# A minibinder on an HNH domain-containing protein from Flavobacteriales

The surface covered by the binder had two parts: a largely polar loop, and an adjoining helical face on which hydrophobic side chains lay among charged ones. It belonged to an HNH domain-containing protein from Flavobacteriales, and the binder was a helical miniprotein of 65 residues.

Target sequence: MKNLNHSKKDCLDFHKAVVSSKNVTKLDPTLKNRLLSLENDIELLYNNFKIKFDTNCLEKTVSNSFPENNKNDLLSLYNYKSKLIQELKLEITTTETNRIINTCQNCTLSEINSFDHILPKEEFSEFVVNPLNLFPSCTICNSYKGKIWNQNGNKIYLNLYLDNLPHLQYLFVDIEYEKNTFGLKFYLENKFGIEDRLFSLIESHYERLHLLKRFSDNGDKVISPLRNQIKPYLKLLDLNEIKSMSIETSNLNRTVFGFNYWESILELSLINNSDFINSL

Starting binder sequence: MRRFTDADMRRYARFVFLRDVARRLRRRGYDMSGFDEDWSNDDLINLLRDRFFGDDFSDFYDLVR

The predicted pose of the binder on its target:
């Protein structure tokens, strides 16, 4: 799991570009003009959003509660497959080293195939195409989140634009070997002095997205390839050499995919597990 | 004009592992002819950057095969 950099686009200019891209149709010939009539309201709302974004207090945002016709017009601006939205995705998912992050960072399990609306689009139609409100995600994470974005005015999900993930290990796994089968129990622990509010937010995010169970259920995606990578060379190299090389590779993946990347955490635990080593 | 993806980084990590295996096997006297032992991890990173941040990504598969 890694933080992403938010878009550098001017948010109001992007909204205007999306409105300009809408086609005028015979079925709804006034749509673009109705959207243009809202732009002064949108500008004021975007200015307030930016203040709350820059101070990391989006949970304090109050919906403008647009009338249903205005809400439906604004919601029509969002199409994941549109050119402008796909260009936005490419900007956000391209690293400084020109690498594309194509895996959902909310879970690290699925490909990016959607945007998460940090403030849900059904409640906050004003921000439906605000670049700062759009986080590249998967439909599975969006489904678990639903419309619930805070609890009593408190954050319940990491905002991976603003909540900097610690360079301290908080994800761990217990490995059990029974009847030739590995049982995996991932868990979170604050062993290394992560700030308590940040750790509680990490726990809330992992619990609400069911990440610990989803990692355990996908464990063979790590176990089988690791076995296949190591087993041929145990006849030729000693075990300490193989452990050293595997540790280096897993640590390289932690620099690329995150310090608490679940696959690397599991790999490191497996290579130090006697049942795994004896099963090779 | 293909960009480097997460899948490409996983292939790179496997290549780093295999390179270290090859170095250790050669040190033990196994025949590892045809493997480029002069490549460091930095040389591999630089090569991947040059091949995938340039105008053509087609050579990536030749490097990691």
């Amino acid at each position: 799991m890694k933080n992403l950099n938010h878009s550098k686009k001017d948010c109001l200019d992007f909204h205007k570009a999306v409105v300009s891209s809408k086609n005028v149709t015979k079925l709804d010939p006034t749509l673009k003009n109705r959207l243009l009539s809202l732009e002064n309201d949108i500008e004021l709302l975007y200015n307030n959003f930016k203040i709350k974004f820059d101070t990391n207090c989006l949970e304090k945002t109050v919906s403008n509660s647009f009338p249903e016709n205005n809400k439906n017009d604004l919601l029509s601006l969002y199409n994941y497959k549109s050119k402008l939205i796909q260009e936005l995705k490419l900007e956000i998912t391209t690293t400084e080293t020109n690498r594309i992050i194509n895996t959902c960072q909310n879970c690290t399990l699925s490909e990016i195939n959607s945007f998460d609306h940090i403030l849900p689009k059904e409640e906050f139609s004003e921000f439906v195409v605000n670049p700062l409100n759009l986080f590249p995600s998967c439909t599975i994470c969006n489904s678990y989140k639903g419309k619930i974005w805070n609890q009593n005015g408190n954050k319940i999900y990491l905002n991976l634009y603003l909540d900097n993930l610690p360079h301290l290990q908080y994800l761990f796994v217990d490995i059990e070997y029974e009847k030739n089968t590995f049982g995996l129990k991932f868990y979170l622990e604050n062993k290394f002095g992560i700030e308590d509010r940040l750790f509680s937010l990490i726990e809330s995010h992992y619990e609400r997205l069911h990440l610990l169970k989803r990692f355990s259920d996908n464990g063979d995606k790590v176990i089988s390839p690791l076995r296949n990578q190591i087993k041929p060379y145990l006849k030729l190299l000693d075990l300490n050499e193989i452990k050293s090389m595997s540790i280096e590779t897993s640590n390289l993946n932690r620099t690329v995919f995150g310090f608490n990347y679940w696959e690397s955490i599991l790999e490191l635990s497996l290579i130090n597990n006697s049942d795994f080593i004896n099963s090779l | 004009m293909r960009r480097f993806t997460d899948a490409d980084m996983r292939r790179y990590a496997r290549f780093v592992f295999l390179r270290d295996v090859a170095r250790r096997l050669r040190r033990r006297g196994y025949d590892m002819s045809g493997f480029d032992e002069d490549w460091s991890n930095d040389d591999l990173i630089n090569l991947l950057r040059d091949r995938f941040f340039g105008d053509d990504f087609s050579d990536f598969y030749d490097l990691v095969r």

All structures were computed, and the effect of each substitution was inferred from a prediction model's assessment of the interface rather than measured. Each design was made from, and compared with, the best binder up to that point, called the baseline.

## The target loop and the binder's N-terminal end

Design 1 carried F4R, and its predicted affinity was far higher. In the binder's opening loop, Phe4 had rested against target Arg99. Arg4 gave that up, kept a main-chain hydrogen bond to target Ile100, and added bonds to the backbones of Thr97 and Asn98. Binder Asp6 also gained contact with target Asn102. A polar residue seemed to suit this loop better than an aromatic ring, and the design became the baseline.

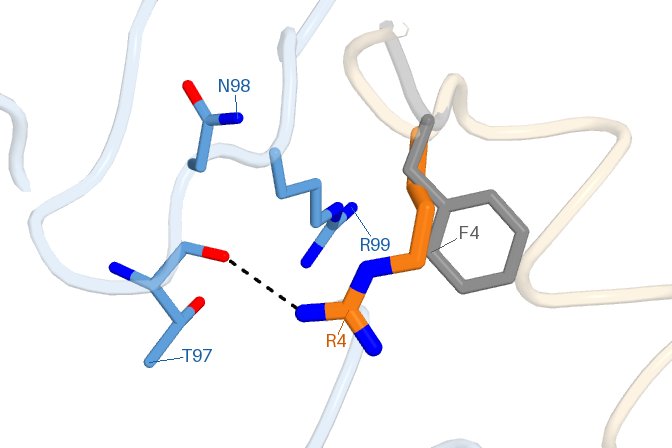
F4R beside target Thr97, Asn98 and Arg99, with the old side chain gray, the new one orange and target residues blue. Only one of the repeated predictions is pictured each time, with dashes for its possible hydrogen bonds; a bond that most other predictions lack is treated as absent in the text.

Design 2 combined R4E and D6Q, which together were expected to hurt greatly. Glu4 traded the bond to target Thr97 for a salt bridge with Arg99. Gln6, in helix 1, lost the aspartate's own bridge to Arg99 and its hydrogen bonds with target Asn102 and the Thr103 backbone. This design alone could not separate the two effects.

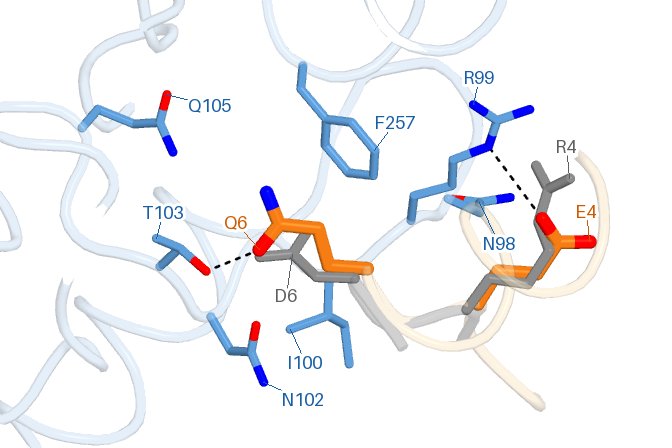
R4E and D6Q with target Arg99, Asn102, Thr103 and Phe257.

With D6W, design 3 had a far lower predicted affinity. The binder could not be placed reliably, so no new contacts could be read. A bulky, neutral indole presumably could not replace a small carboxylate that paired with target Arg99 and bonded to Thr103.

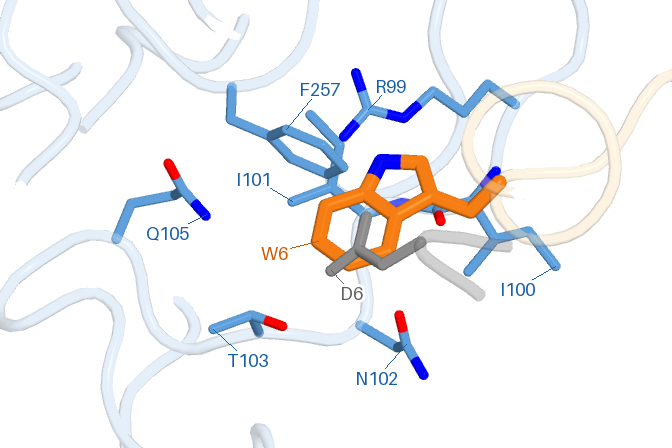
D6W laid onto the baseline pose, near target Arg99, Asn102 and Thr103.

## Helix 1 and its flanking contacts

Design 4 paired A13N with R24H and left predicted affinity about the same. Where Ala13 had only grazed the target, Asn13 lay against its Leu252 and hydrogen-bonded to Asn253. His24 retained the arginine's packing but lost the salt bridge to target Glu241. A gain may have offset a loss; neither substitution was kept.

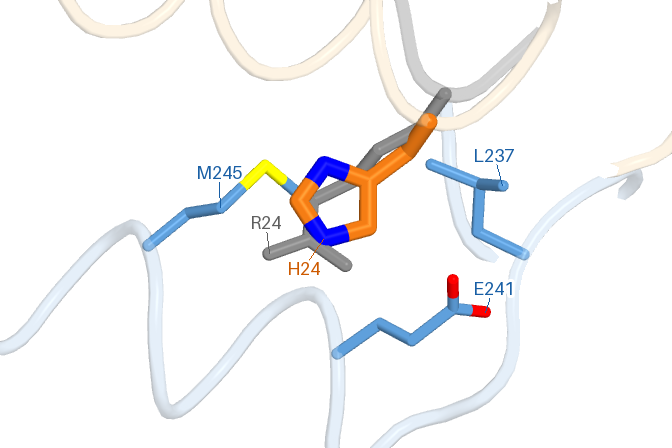
R24H against target Leu237, Glu241 and Met245.

R10Y, in design 5, was expected to make little difference. Like arginine, tyrosine leaned on target Phe257 and hydrogen-bonded to Tyr261, which may explain the tolerance. An extra bond to target Glu263 brought no evident benefit, and Arg10 stayed.

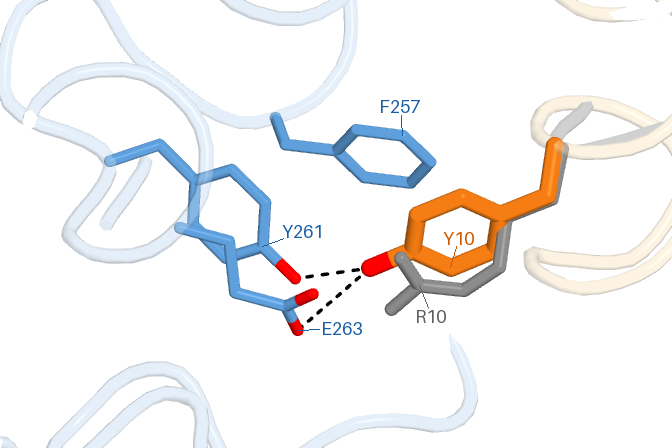
R10Y among target Phe257, Tyr261 and Glu263.

Design 6 carried R4E alone, with essentially unchanged predicted affinity. Glu4 lost the bonds to target Thr97 and Asn98, keeping only the main-chain link to Ile100. The advantage of F4R therefore probably came more from replacing phenylalanine with a polar residue than from those bonds. The result also pointed to D6Q as the main liability in design 2. The baseline kept Arg4.

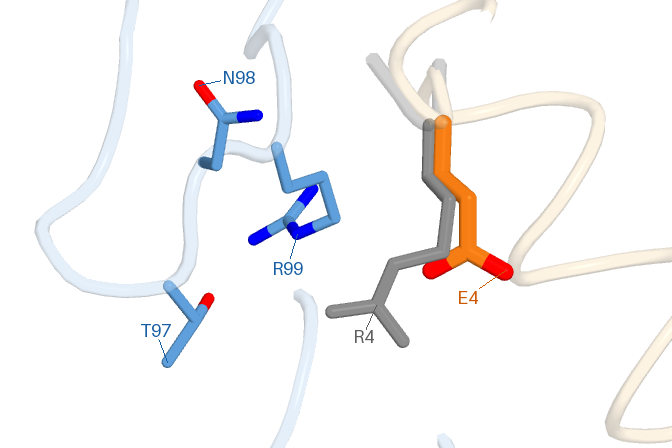
R4E beside target Thr97, Asn98 and Arg99.

In design 7, A13R was expected to hurt. Alanine had made only glancing contact, whereas Arg13 pressed against target Thr249 and Asn253 and formed a salt bridge with Glu267. These added contacts did not explain the decline, although the site may have accommodated alanine or asparagine more easily than a long, charged chain.

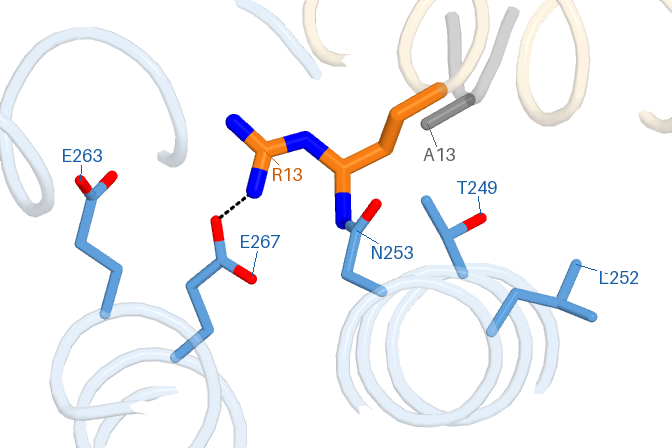
A13R with target Thr249, Asn253 and Glu267.

Design 8, bearing F17Y and R28H, fell far below the baseline in predicted affinity, and no dependable binding geometry emerged. Phe17 had sat among target Gln229, Tyr233 and Met245, while Arg28 had bridged to target Asp238 and Glu241. Burying a hydroxyl, removing the positive charge, or both could have been responsible.

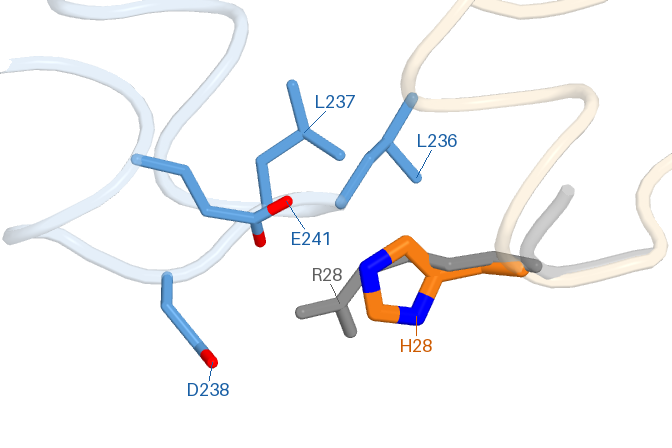
R28H superimposed on the baseline pose, near target Leu237, Asp238 and Glu241.

F17V and F60H together lowered predicted affinity in design 9. Val17 still touched target Tyr233 and picked up Thr249, but no longer reached Gln229 or Met245. In helix 3, His60 kept the phenylalanine's contact with target Gln229 and lost Asn228. Valine may have underfilled its site, though neither substitution was tested alone.

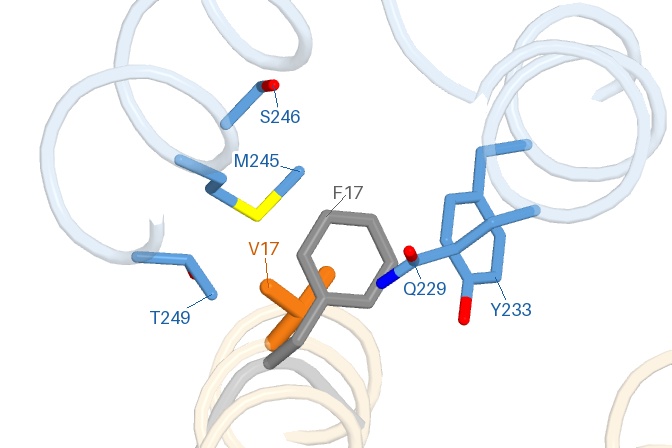
F17V among target Gln229, Tyr233, Met245 and Thr249.

Design 10 introduced D20E, which was expected neither to help nor to hurt. Both acids lay against target Met245, and glutamate avoided the aspartate's close approach to target Glu248. That repulsion apparently cost little, and Asp20 was retained.

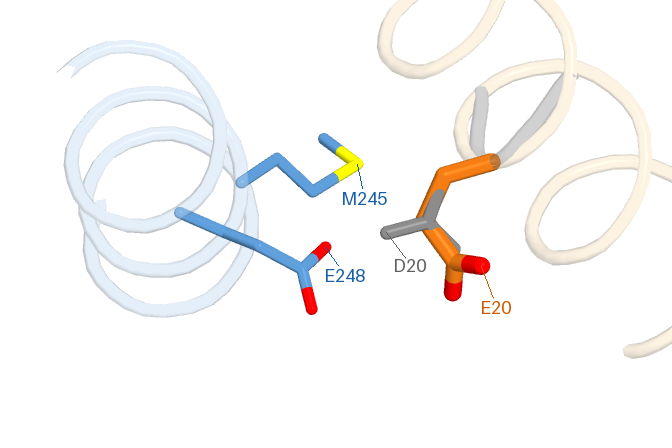
D20E beside target Met245 and Glu248.

## The target surface from Asn228 to Leu237

D59G gave design 11 a higher predicted affinity. Asp59, in helix 3, had made no lasting contact, and glycine merely brushed target Asn228. The gains appeared elsewhere: binder Asp6 met target Ile101, binder Arg14 hydrogen-bonded to target Gln229, and binder Phe17 reached target Ile230. Removing the side chain may have let the binder settle more closely, despite glycine's usual cost in a helix. This design became the baseline.

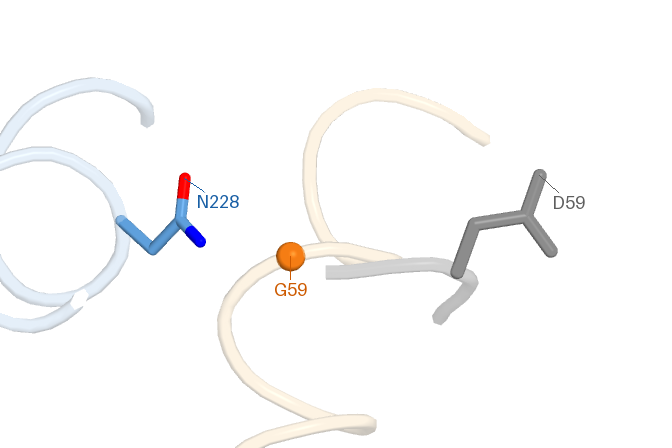
D59G near target Asn228, with the previous binder laid onto the new pose.

Design 12 carried F52Y, a substitution expected to hurt. Phe52, in helix 2, had covered target Leu236, but tyrosine held no consistent contact. The bond from binder Arg14 to target Gln229 also disappeared, as did packing by binder Val16 and Leu63. In this background, the hydroxyl may have disfavored the ring's position beside the leucine.

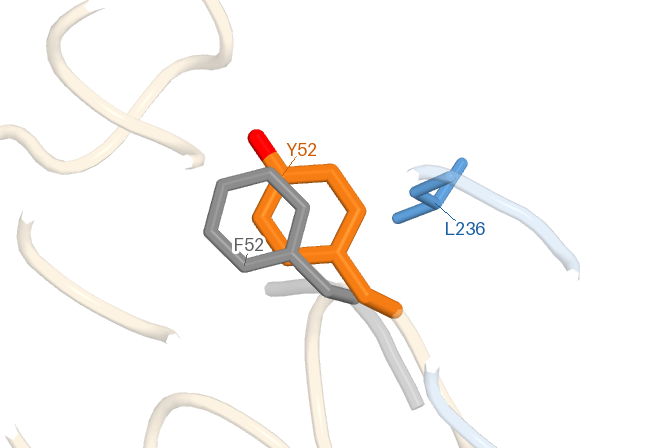
F52Y and target Leu236.

For V21L, in design 13, predicted affinity was lower. In helix 1, leucine touched the same target residues as valine: Tyr233, Leu237 and Met245. Although some contacts formed nearer the binder's N-terminus, those that had accompanied D59G were lost, suggesting that the larger side chain shifted the helix.

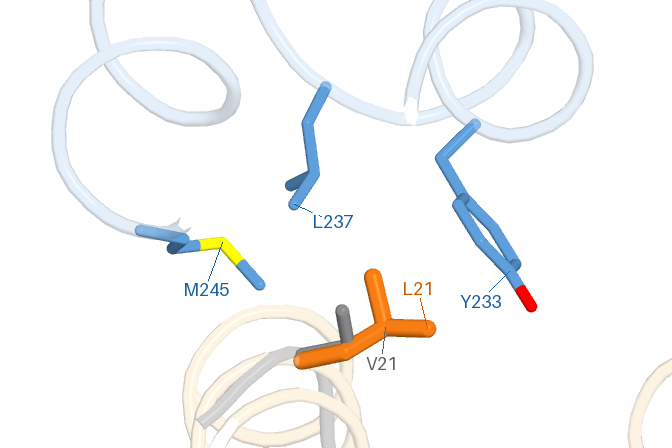
V21L against target Tyr233, Leu237 and Met245.

Design 14 joined W39I to F52Y, and the pair was expected to help. Neither tryptophan nor isoleucine at binder loop position 39 engaged the target steadily. Tyr52 now preserved the packing on target Leu236 and added a backbone hydrogen bond with Lys235. Since only W39I distinguished this design from design 12, it evidently made the difference, perhaps by altering the binder's internal packing. Its effect without Tyr52 remained unknown. Both substitutions entered the baseline.

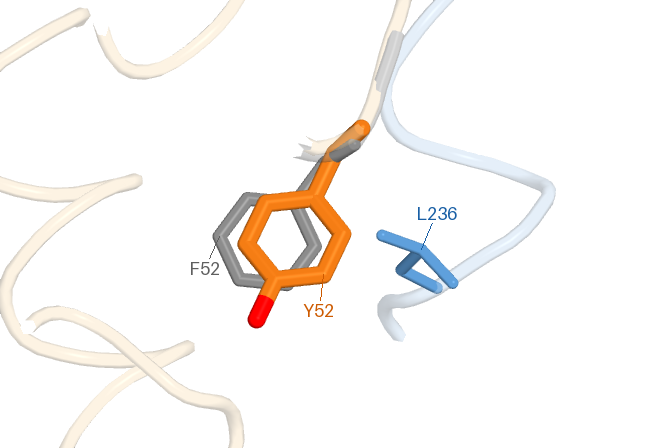
F52Y, in the design also carrying W39I, beside target Leu236.

F17M left design 15 level with the baseline in predicted affinity. Methionine reproduced the ring's contacts with target Gln229, Ile230, Tyr233, Met245 and Ser246, and added Thr249, while contacts elsewhere were both gained and lost. The site seemed to need hydrophobic reach more than aromaticity. Phe17 was kept.

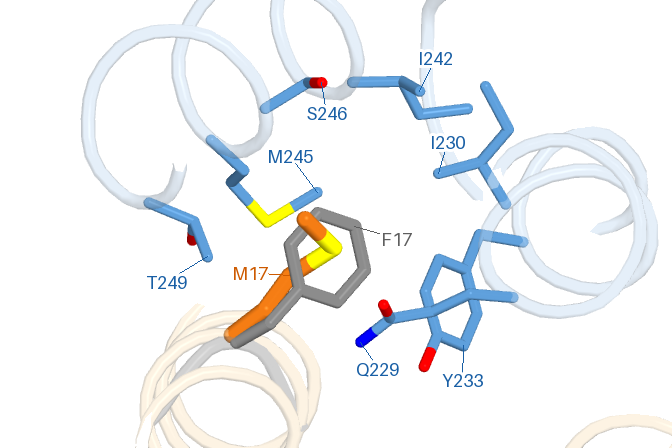
F17M among target Gln229, Ile230, Tyr233, Met245, Ser246 and Thr249.

In design 16, F53Y reduced predicted affinity. Phe53, in helix 2, had nestled among target Pro232, Tyr233, Lys235 and Leu236, whereas tyrosine maintained none of these contacts. The salt bridge from binder Asp56 to target Lys235 was also lost. This largely nonpolar niche probably had no room or partner for a hydroxyl.

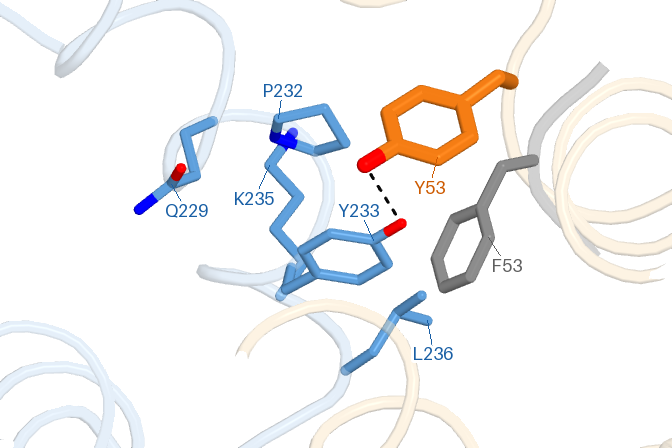
F53Y with target Pro232, Tyr233, Lys235 and Leu236.

Design 17 introduced Y30E, which was expected to hurt severely. Tyr30, in the loop after helix 1, had lain against target Leu236; glutamate found no stable partner, and binder Arg14, Phe17 and Tyr52 also lost contacts. Exchanging a ring for a carboxylate likely uncovered hydrophobic surface and may have disturbed the binder's seating.

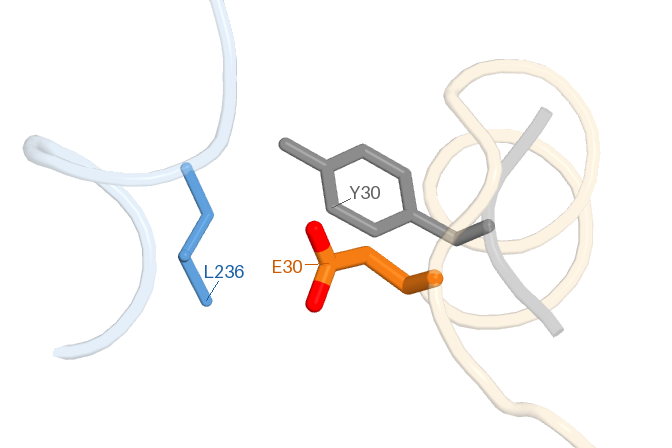
Y30E and target Leu236.

## The interface as a whole

Design 14, carrying F4R, W39I, F52Y and D59G, was the best overall. Its interface was modelled with confidence, and its predicted affinity was far higher than that of the starting binder.

Final binder sequence: MRRRTDADMRRYARFVFLRDVARRLRRRGYDMSGFDEDISNDDLINLLRDRYFGDDFSGFYDLVR

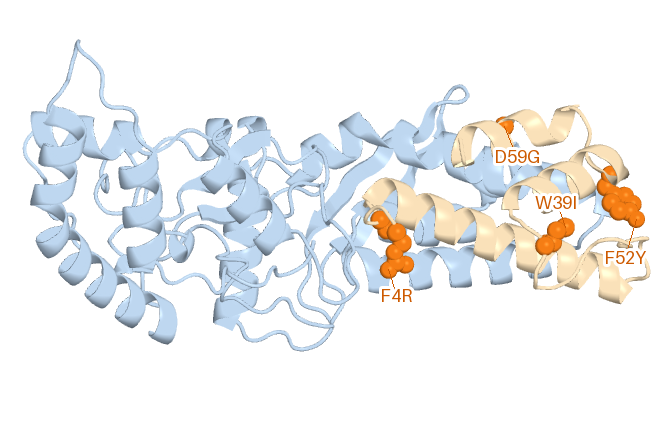
The final complex, with the target pale blue, the binder pale orange and side chains that differ from the start as orange spheres.

At the target's loop, the predictions favored a binder with aspartate at position 6, engaging target Arg99, Asn102 and Thr103, and a polar residue of either charge at position 4. On the helical face they favored closely fitted hydrophobic groups: phenylalanine or methionine at binder position 17, valine at 21, tyrosine at 30 and phenylalanine at 53. Binder Arg24 and Arg28 complemented the target's acidic edge, although neither was varied alone. Glycine was preferred to aspartate at 59, and tyrosine at 52 was favored only alongside Ile39. Positions 10 and 20 tolerated the alternatives tried.

The predictions argued against replacing the binder's Asp6, placing arginine at 13, enlarging Val21 to leucine, adding a hydroxyl to Phe53 or putting an acid at 30. Side chains that fitted their sites appeared to matter more than additional hydrogen bonds or salt bridges.